Target, an ABM domain-containing protein from Gammaproteobacteria: MSNKAVTHIGTLYAKPEHVDNLIQSFEGLKQAAGYISHECFRDLEDSNKLTLVEQWESKRDHENFVNAFSEEVMEQWLGMLSQEGEDSYYEKL

Starting binder, a nanobody (VHH) numbered sequentially along its chain: QVQLQESGGGLVQAGGSLRLSCAASGNLDNVIDTGWYRQAPGKEREFVAGILFGRVELYADSVKGRFTISRDNAKNTVYLQMNSLKPEDTAVYYCAVHLFSNRRGNEEISYWGQGTQVTVSS

Structure prediction before any mutation:
């Protein structure tokens, strides 16, 4: 169960001056063990609201990736966000 | 293993310019971030500028518009061009590299240089 491939879908809210930077930062996903692919979508009503759809070899791989970053890197990345987002994991049917 | 060598620090008059260099050697696969930090005596180390995921240039508000980070991938060197220097910029400047290692899952490893002194006289 926990070692099955999952889809992770999250919503991110960027500061207006950082939205393009935030989009470019998603290239960092490609460095993670267990990463398969991702797509990024811009909301049609709020250009600073992004939805990121990711495919991972397991939920654990995604959790390990998210939890691995130092305070320094995380602070830089979080500084691009205007508010807390939401996310969930899904099984592809 | 990564080794970092900073250079370019020194004494400069207010309004002047300096260019710092950070030459990196060793295994540089999967660099997440290269950045500059500074620490003045009796103060906490603070972020100055960085290149996140090899693409995103970020600056502390206090240096925005005066400092420019850049890189030369052929030399594995990152530069900090510091213009319009102020006495408040006086500090030891450190280069840091953050790598992503995916051995044993996902893990970030950080390397720091020894620092280079920048002194801005009024």
């Amino acid at each position: 169960m926990s070692n099955k491939a999952v889809t992770h879908i999250g919503t991110l809210y960027a500061k207006p001056e950082h939205v393009d930077n935030l989009i470019q930062s998603f290239e960092g996903l490609k460095q993670a063990a267990g990463y398969i692919s991702h797509e990024c979508f811009r909301d049609l009503e709020d250009s600073n609201k992004l939805t990121l759809v990711e495919q991972w070899e397991s939920k654990r791989d995604h959790e390990n990736f998210v939890n691995a970053f130092s305070e320094e890197v995380m602070e830089q990345w979080l500084g691009m966000l205007s508010q807390e987002g939401e996310d969930s994991y899904y099984e592809k049917l | 293993q990564v080794q970092l060598q900073e250079s370019g620090g020194g004494l400069v008059q207010a309004g002047g310019s300096l260019r710092l260099s950070c030459a990196a050697s060793g295994n540089l696969d999967n660099v997440i971030d290269t950045g500059w930090y500074r620490q003045a005596p009796g103060k906490e180390r603070e972020f100055v500028a960085g290149i996140l995921f090899g693409r995103v240039e970020l600056y502390a508000d206090s240096v925005k518009g005066r400092f420019t980070i850049s890189r030369d991938n052929a030399k594995n060197t990152v530069y900090l061009q510091m213009n319009s220097l102020k006495p408040e910029d006086t500090a030891v400047y450190y280069c840091a590299v953050h790598l992503f290692s995916n051995r044993r899952g996902n893990e970030e490893i950080s390397y720091w240089g020894q620092g280079t002194q920048v002194t801005v006289s009024s």

The site was mostly helical, spanning target residues N21 to A33 and D61 to W77, loop residue F69 among them. The starting nanobody met it with all three CDRs and part of its framework. Nothing was measured in the laboratory: every structure and outcome was computed. All edits were made in the binder.

The F53D variant was predicted to interact more weakly than the starting design, which remained the current lead. In CDR2, F53 had rested against target S25, G28 and F69, whereas aspartate only grazed S25. Binder F100 and N106 also lost some packing. A short, charged side chain probably could not cover this largely nonpolar patch.

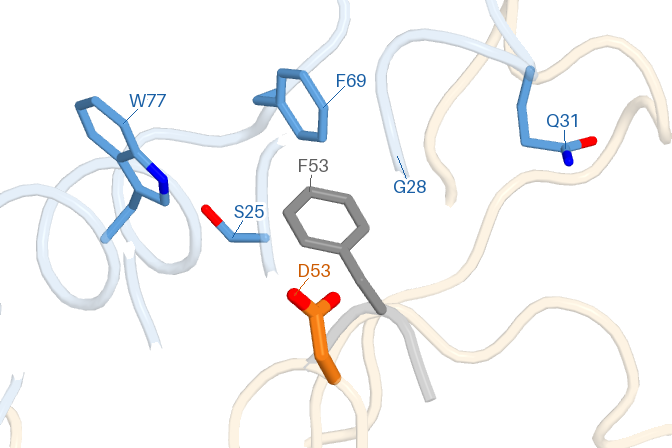
F53D near target S25, G28 and F69, with the old side chain gray, the new one orange and target residues blue. Dashes in these pictures mark polar contacts in a single prediction; the text follows the consensus of the predictions, so the two can differ.

Predicted binding after L58V was far weaker. This CDR2 leucine had lain against target Q76 and M80. With the shorter valine, the complex could not be modelled reliably, so the contacts offered no explanation.

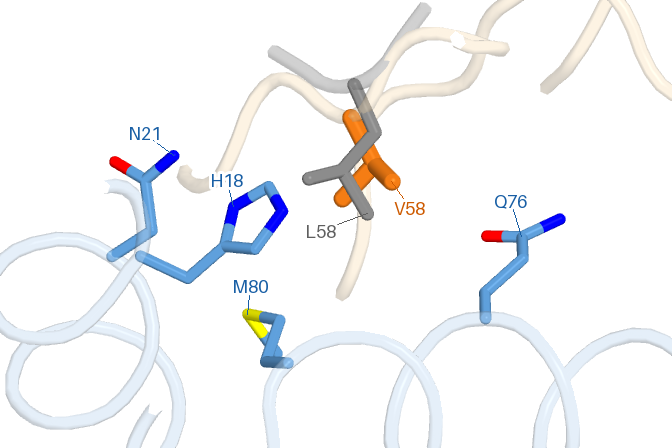
L58V with target Q76 and M80.

N102D was classed as neutral for predicted affinity and was not kept. Neither asparagine nor aspartate at this CDR3 position touched the target consistently, which may be why the added charge mattered little.

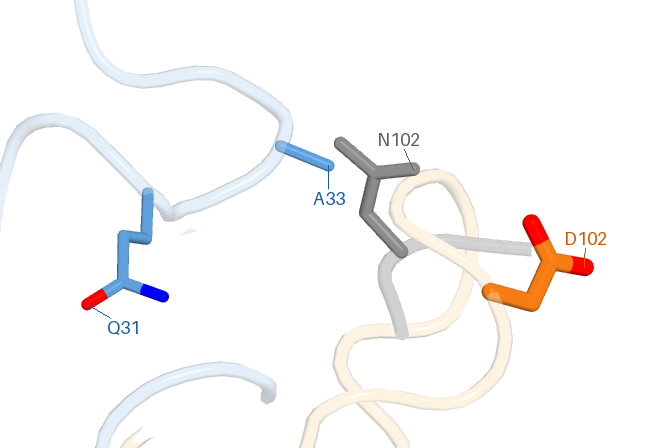
N102D with target Q31 and A33.

The E108R variant gained greatly in predicted interaction strength and became the current lead. The CDR3 glutamate had packed against target F69 and S70 and hydrogen-bonded to S70. Arginine instead lay along A68 and S70 and hydrogen-bonded to the backbone of A68 and F69, plausibly because its long side chain can donate to carbonyl oxygens, as glutamate cannot.

Elsewhere, the backbone of binder V31 gained a hydrogen bond to target Q31, I32 reached target A68, and F53 reached target F65. These changes apparently outweighed the loss of binder Y37's hydrogen bond to Q76, R45's salt bridge with E72 and L52's packing against W77.

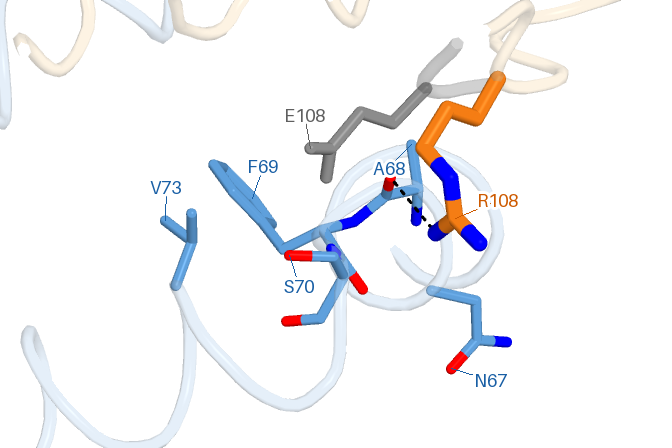
E108R with target A68, F69 and S70.

Modelled binding after V31T was weaker than that of the current lead. The CDR1 valine had hydrogen-bonded to target Q31 through its backbone, while threonine made only marginal contact. Although similar in shape, the more polar side chain may have shifted the loop.

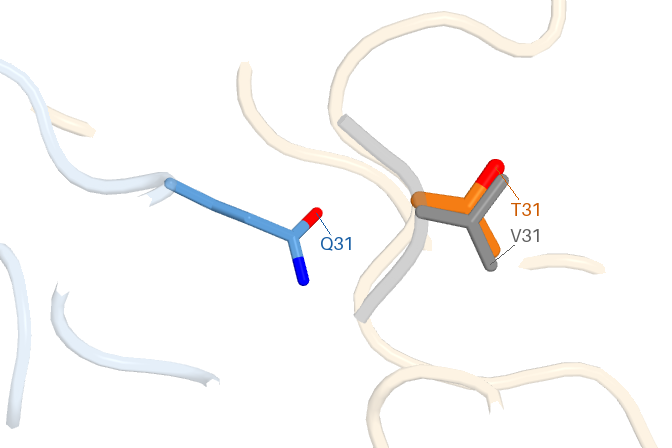
V31T beside target Q31.

F53L was classed as strongly affinity-reducing in the prediction. In the current lead, the ring sat among target G28, Q31, F65 and F69. The leucine variant gave no dependable binding geometry, but the outcome suggested that a nonpolar side chain alone was not enough here.

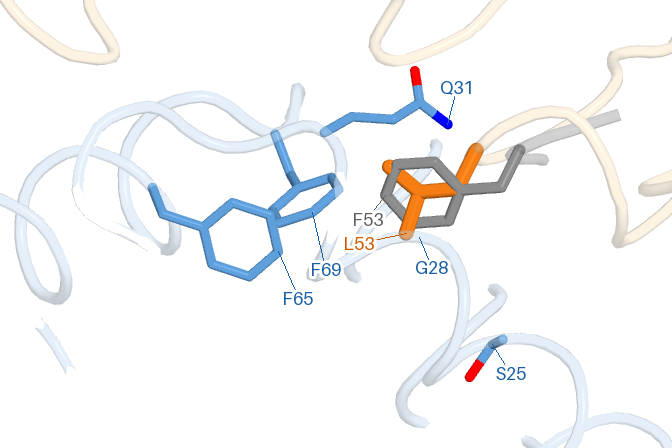
F53L with target G28, Q31, F65 and F69.

The G105T variant was predicted to interact more strongly and became the current lead, carrying E108R with it. The CDR3 glycine had brushed target A33 and N64, threonine brushed only A33, and binder I32 lost its contact with target A68. These contacts did not explain the gain, though a small branched residue might restrain the loop better than glycine.

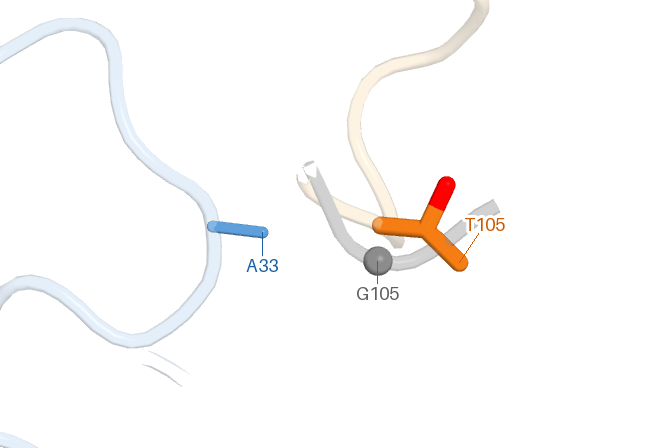
G105T beside target A33.

Binding after D33L was expected to be far weaker. Both the CDR1 aspartate and the leucine packed against target V73, so the contacts left the drop unexplained. A nonpolar neighbor evidently did not guarantee a benefit from a nonpolar replacement.

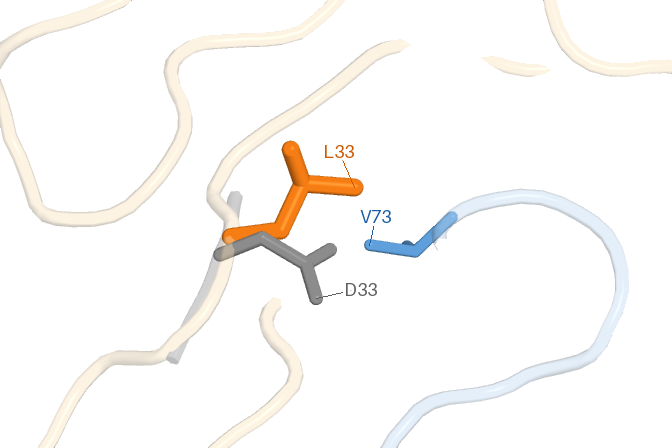
D33L beside target V73.

L58V, now in the E108R/G105T background, was classed as sharply reducing predicted affinity. Valine retained leucine's contact with target Q76, but binder V31 lost its hydrogen bond to target Q31, and framework Y37 left target E72. Shortening this side chain may have changed how the whole nanobody was seated.

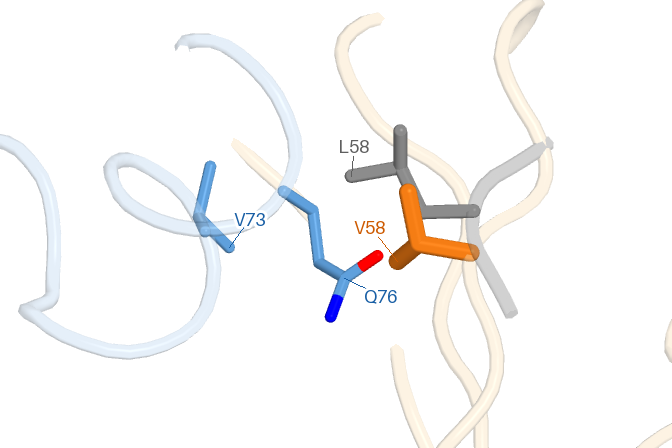
L58V with target V73 and Q76.

The D33F variant lost much of the current lead's predicted interaction strength. Phenylalanine packed against target V73, as aspartate had. Binder F53, R55 and V56 gained contacts with target S25, Q24 and M80, respectively, while Y37 lost E72 and F53 lost Q31. Together with D33L, this suggested that the position needed aspartate's small size or polarity.

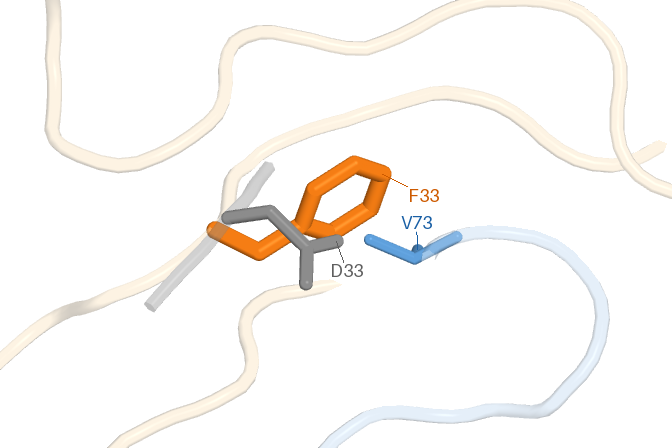
D33F beside target V73.

Computed binding after T105Y was weaker. Threonine had lightly touched target A33, and tyrosine added only a glancing contact with N64. The ring found no substantial packing, so this peripheral position seemed to suit modest bulk better than either a large side chain or none.

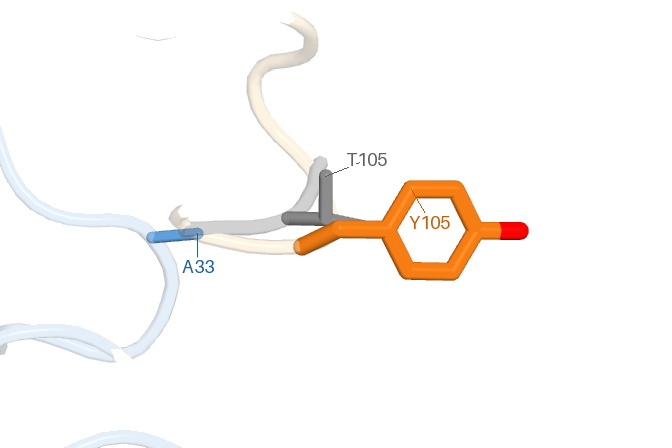
T105Y beside target A33.

F53L, applied to E108R/G105T, was classed as greatly lowering predicted affinity. Leucine kept target G28 and F69 but lost Q31 and F65. The hydrogen bonds from binder V31 to target Q31 and from R108 to the A68 backbone also disappeared. Considering aspartate and leucine together, the broad aromatic ring appeared necessary to span this patch and support neighboring contacts.

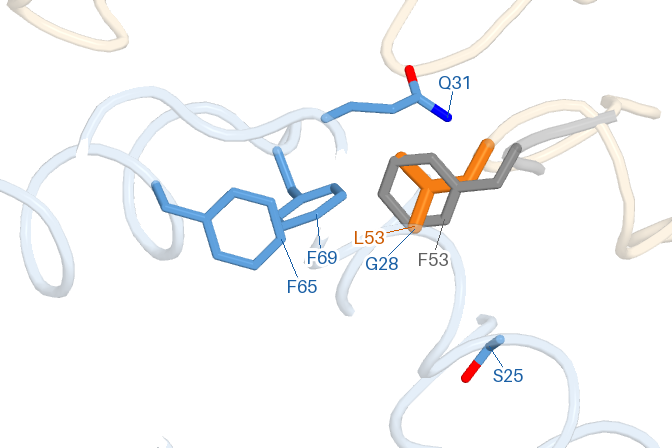
F53L among target G28, Q31, F65 and F69.

The I32Y variant was predicted to interact far more weakly than the current lead. In CDR1, tyrosine preserved isoleucine's packing against target F69 and added a hydrogen bond to the A68 backbone. However, binder L52 lost F69, and F53 exchanged target Q31 for S25. The larger ring probably displaced these CDR2 residues, at a cost the new bond did not repay.

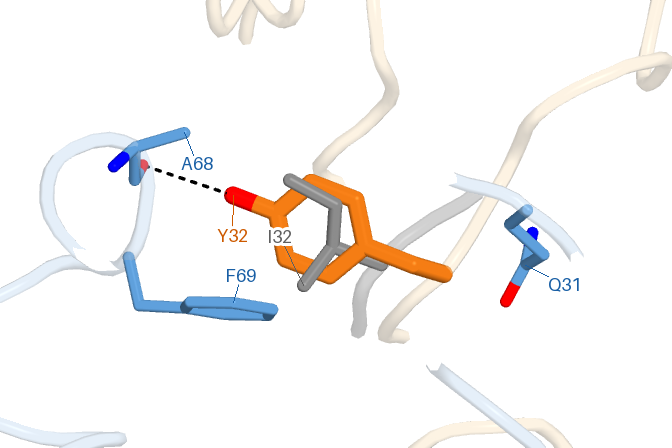
I32Y with target Q31, A68 and F69.

Predicted binding after I32F was far weaker. Phenylalanine still met target F69, but binder F53 again moved from target Q31 to S25, and V31 lost its backbone hydrogen bond. That both aromatic replacements produced this shift pointed to ring bulk, rather than tyrosine's hydroxyl, as the likely cause.

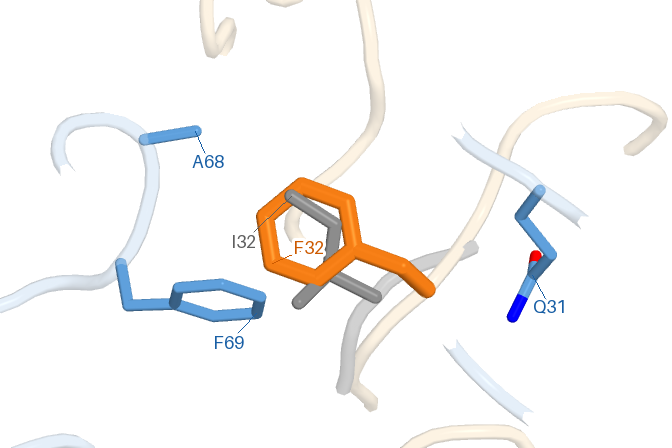
I32F with target Q31, A68 and F69.

R55K was classed as leaving predicted affinity about the same and was not adopted. The CDR2 arginine had packed against target E27, whereas lysine lay against Q24. The two long, positively charged side chains seemed roughly interchangeable along this helix.

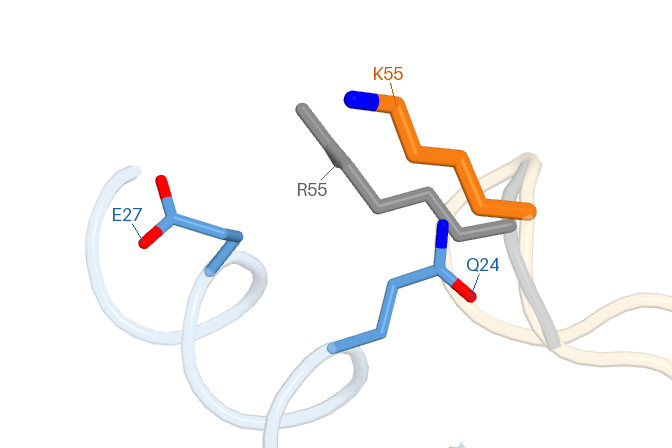
R55K with target Q24 and E27.

The Y59L variant roughly matched the current lead's predicted interaction strength and did not replace it. Both residues at this CDR2 position only skimmed target Q76, so the ring probably contributed little to the interface.

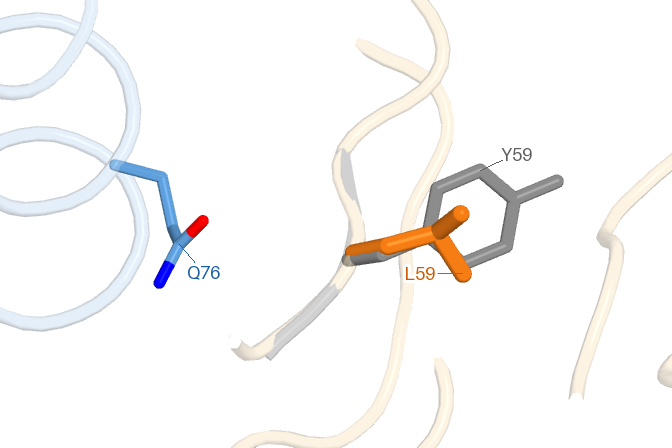
Y59L beside target Q76.

Modelled binding after F100S was far weaker. The CDR3 phenylalanine had rested on target F65 and A68, and the serine variant could not be placed on the target with confidence. Small, polar serine presumably left that nonpolar surface uncovered.

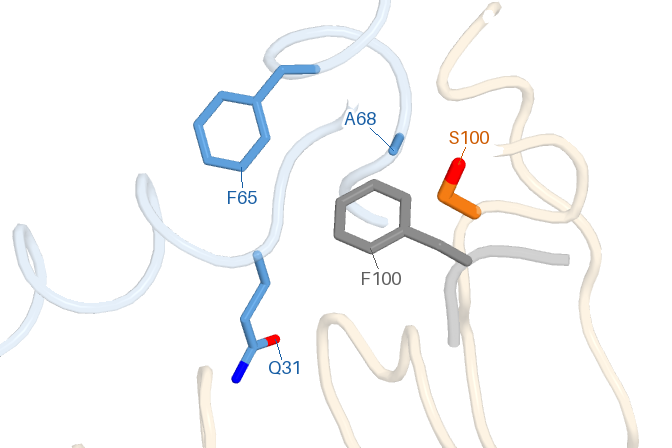
F100S with target Q31, F65 and A68.

R103Y was classed as affinity-reducing in the prediction. Arginine and tyrosine at this CDR3 position each made only faint contact with target A33, which did not account for the decline. The lost positive charge or an altered loop shape may have contributed.

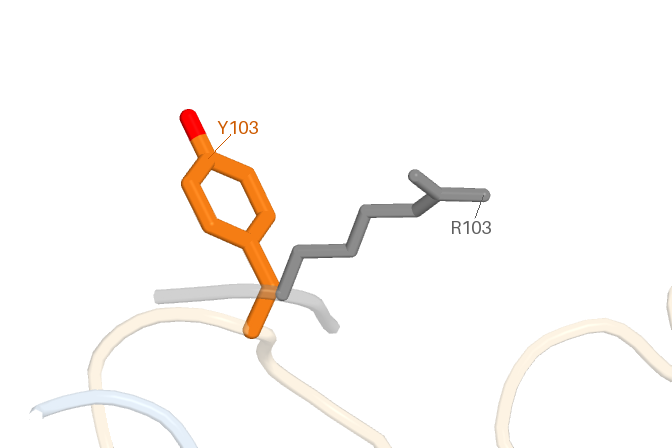
R103Y, with no target residue close enough to be drawn.

The best design overall was E108R/G105T, with a confidently modelled interface and far stronger predicted binding than the start.

Final sequence: QVQLQESGGGLVQAGGSLRLSCAASGNLDNVIDTGWYRQAPGKEREFVAGILFGRVELYADSVKGRFTISRDNAKNTVYLQMNSLKPEDTAVYYCAVHLFSNRRTNERISYWGQGTQVTVSS

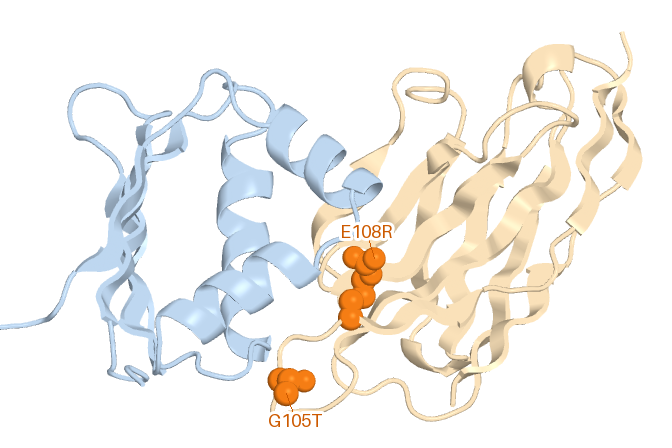
The final complex, with the target pale blue, the binder pale orange and the side chains at edits E108R and G105T as orange spheres.

The predictions favored a binder that covered target F65, A68 and F69 with closely fitted nonpolar side chains: phenylalanine at binder positions 53 and 100, and isoleucine at 32. Around this core, they favored arginine at 108 bonding to the target's A68 and F69 backbone, valine at 31 with its backbone bond to target Q31, and leucine at 58 against target Q76. Binder N106 also hydrogen-bonded to the backbone of target A33 and D61, although it was never varied. Aspartate was preferred at binder position 33, threonine at 105 and arginine at 103, for reasons the contacts left open, while 55, 59 and 102 tolerated the replacements tried.

The changes to avoid, on these predictions, were removing the rings at 53 or 100, shortening 58, placing threonine at 31, introducing aromatic bulk at 32, 103 or 105, and putting a large hydrophobic residue at 33.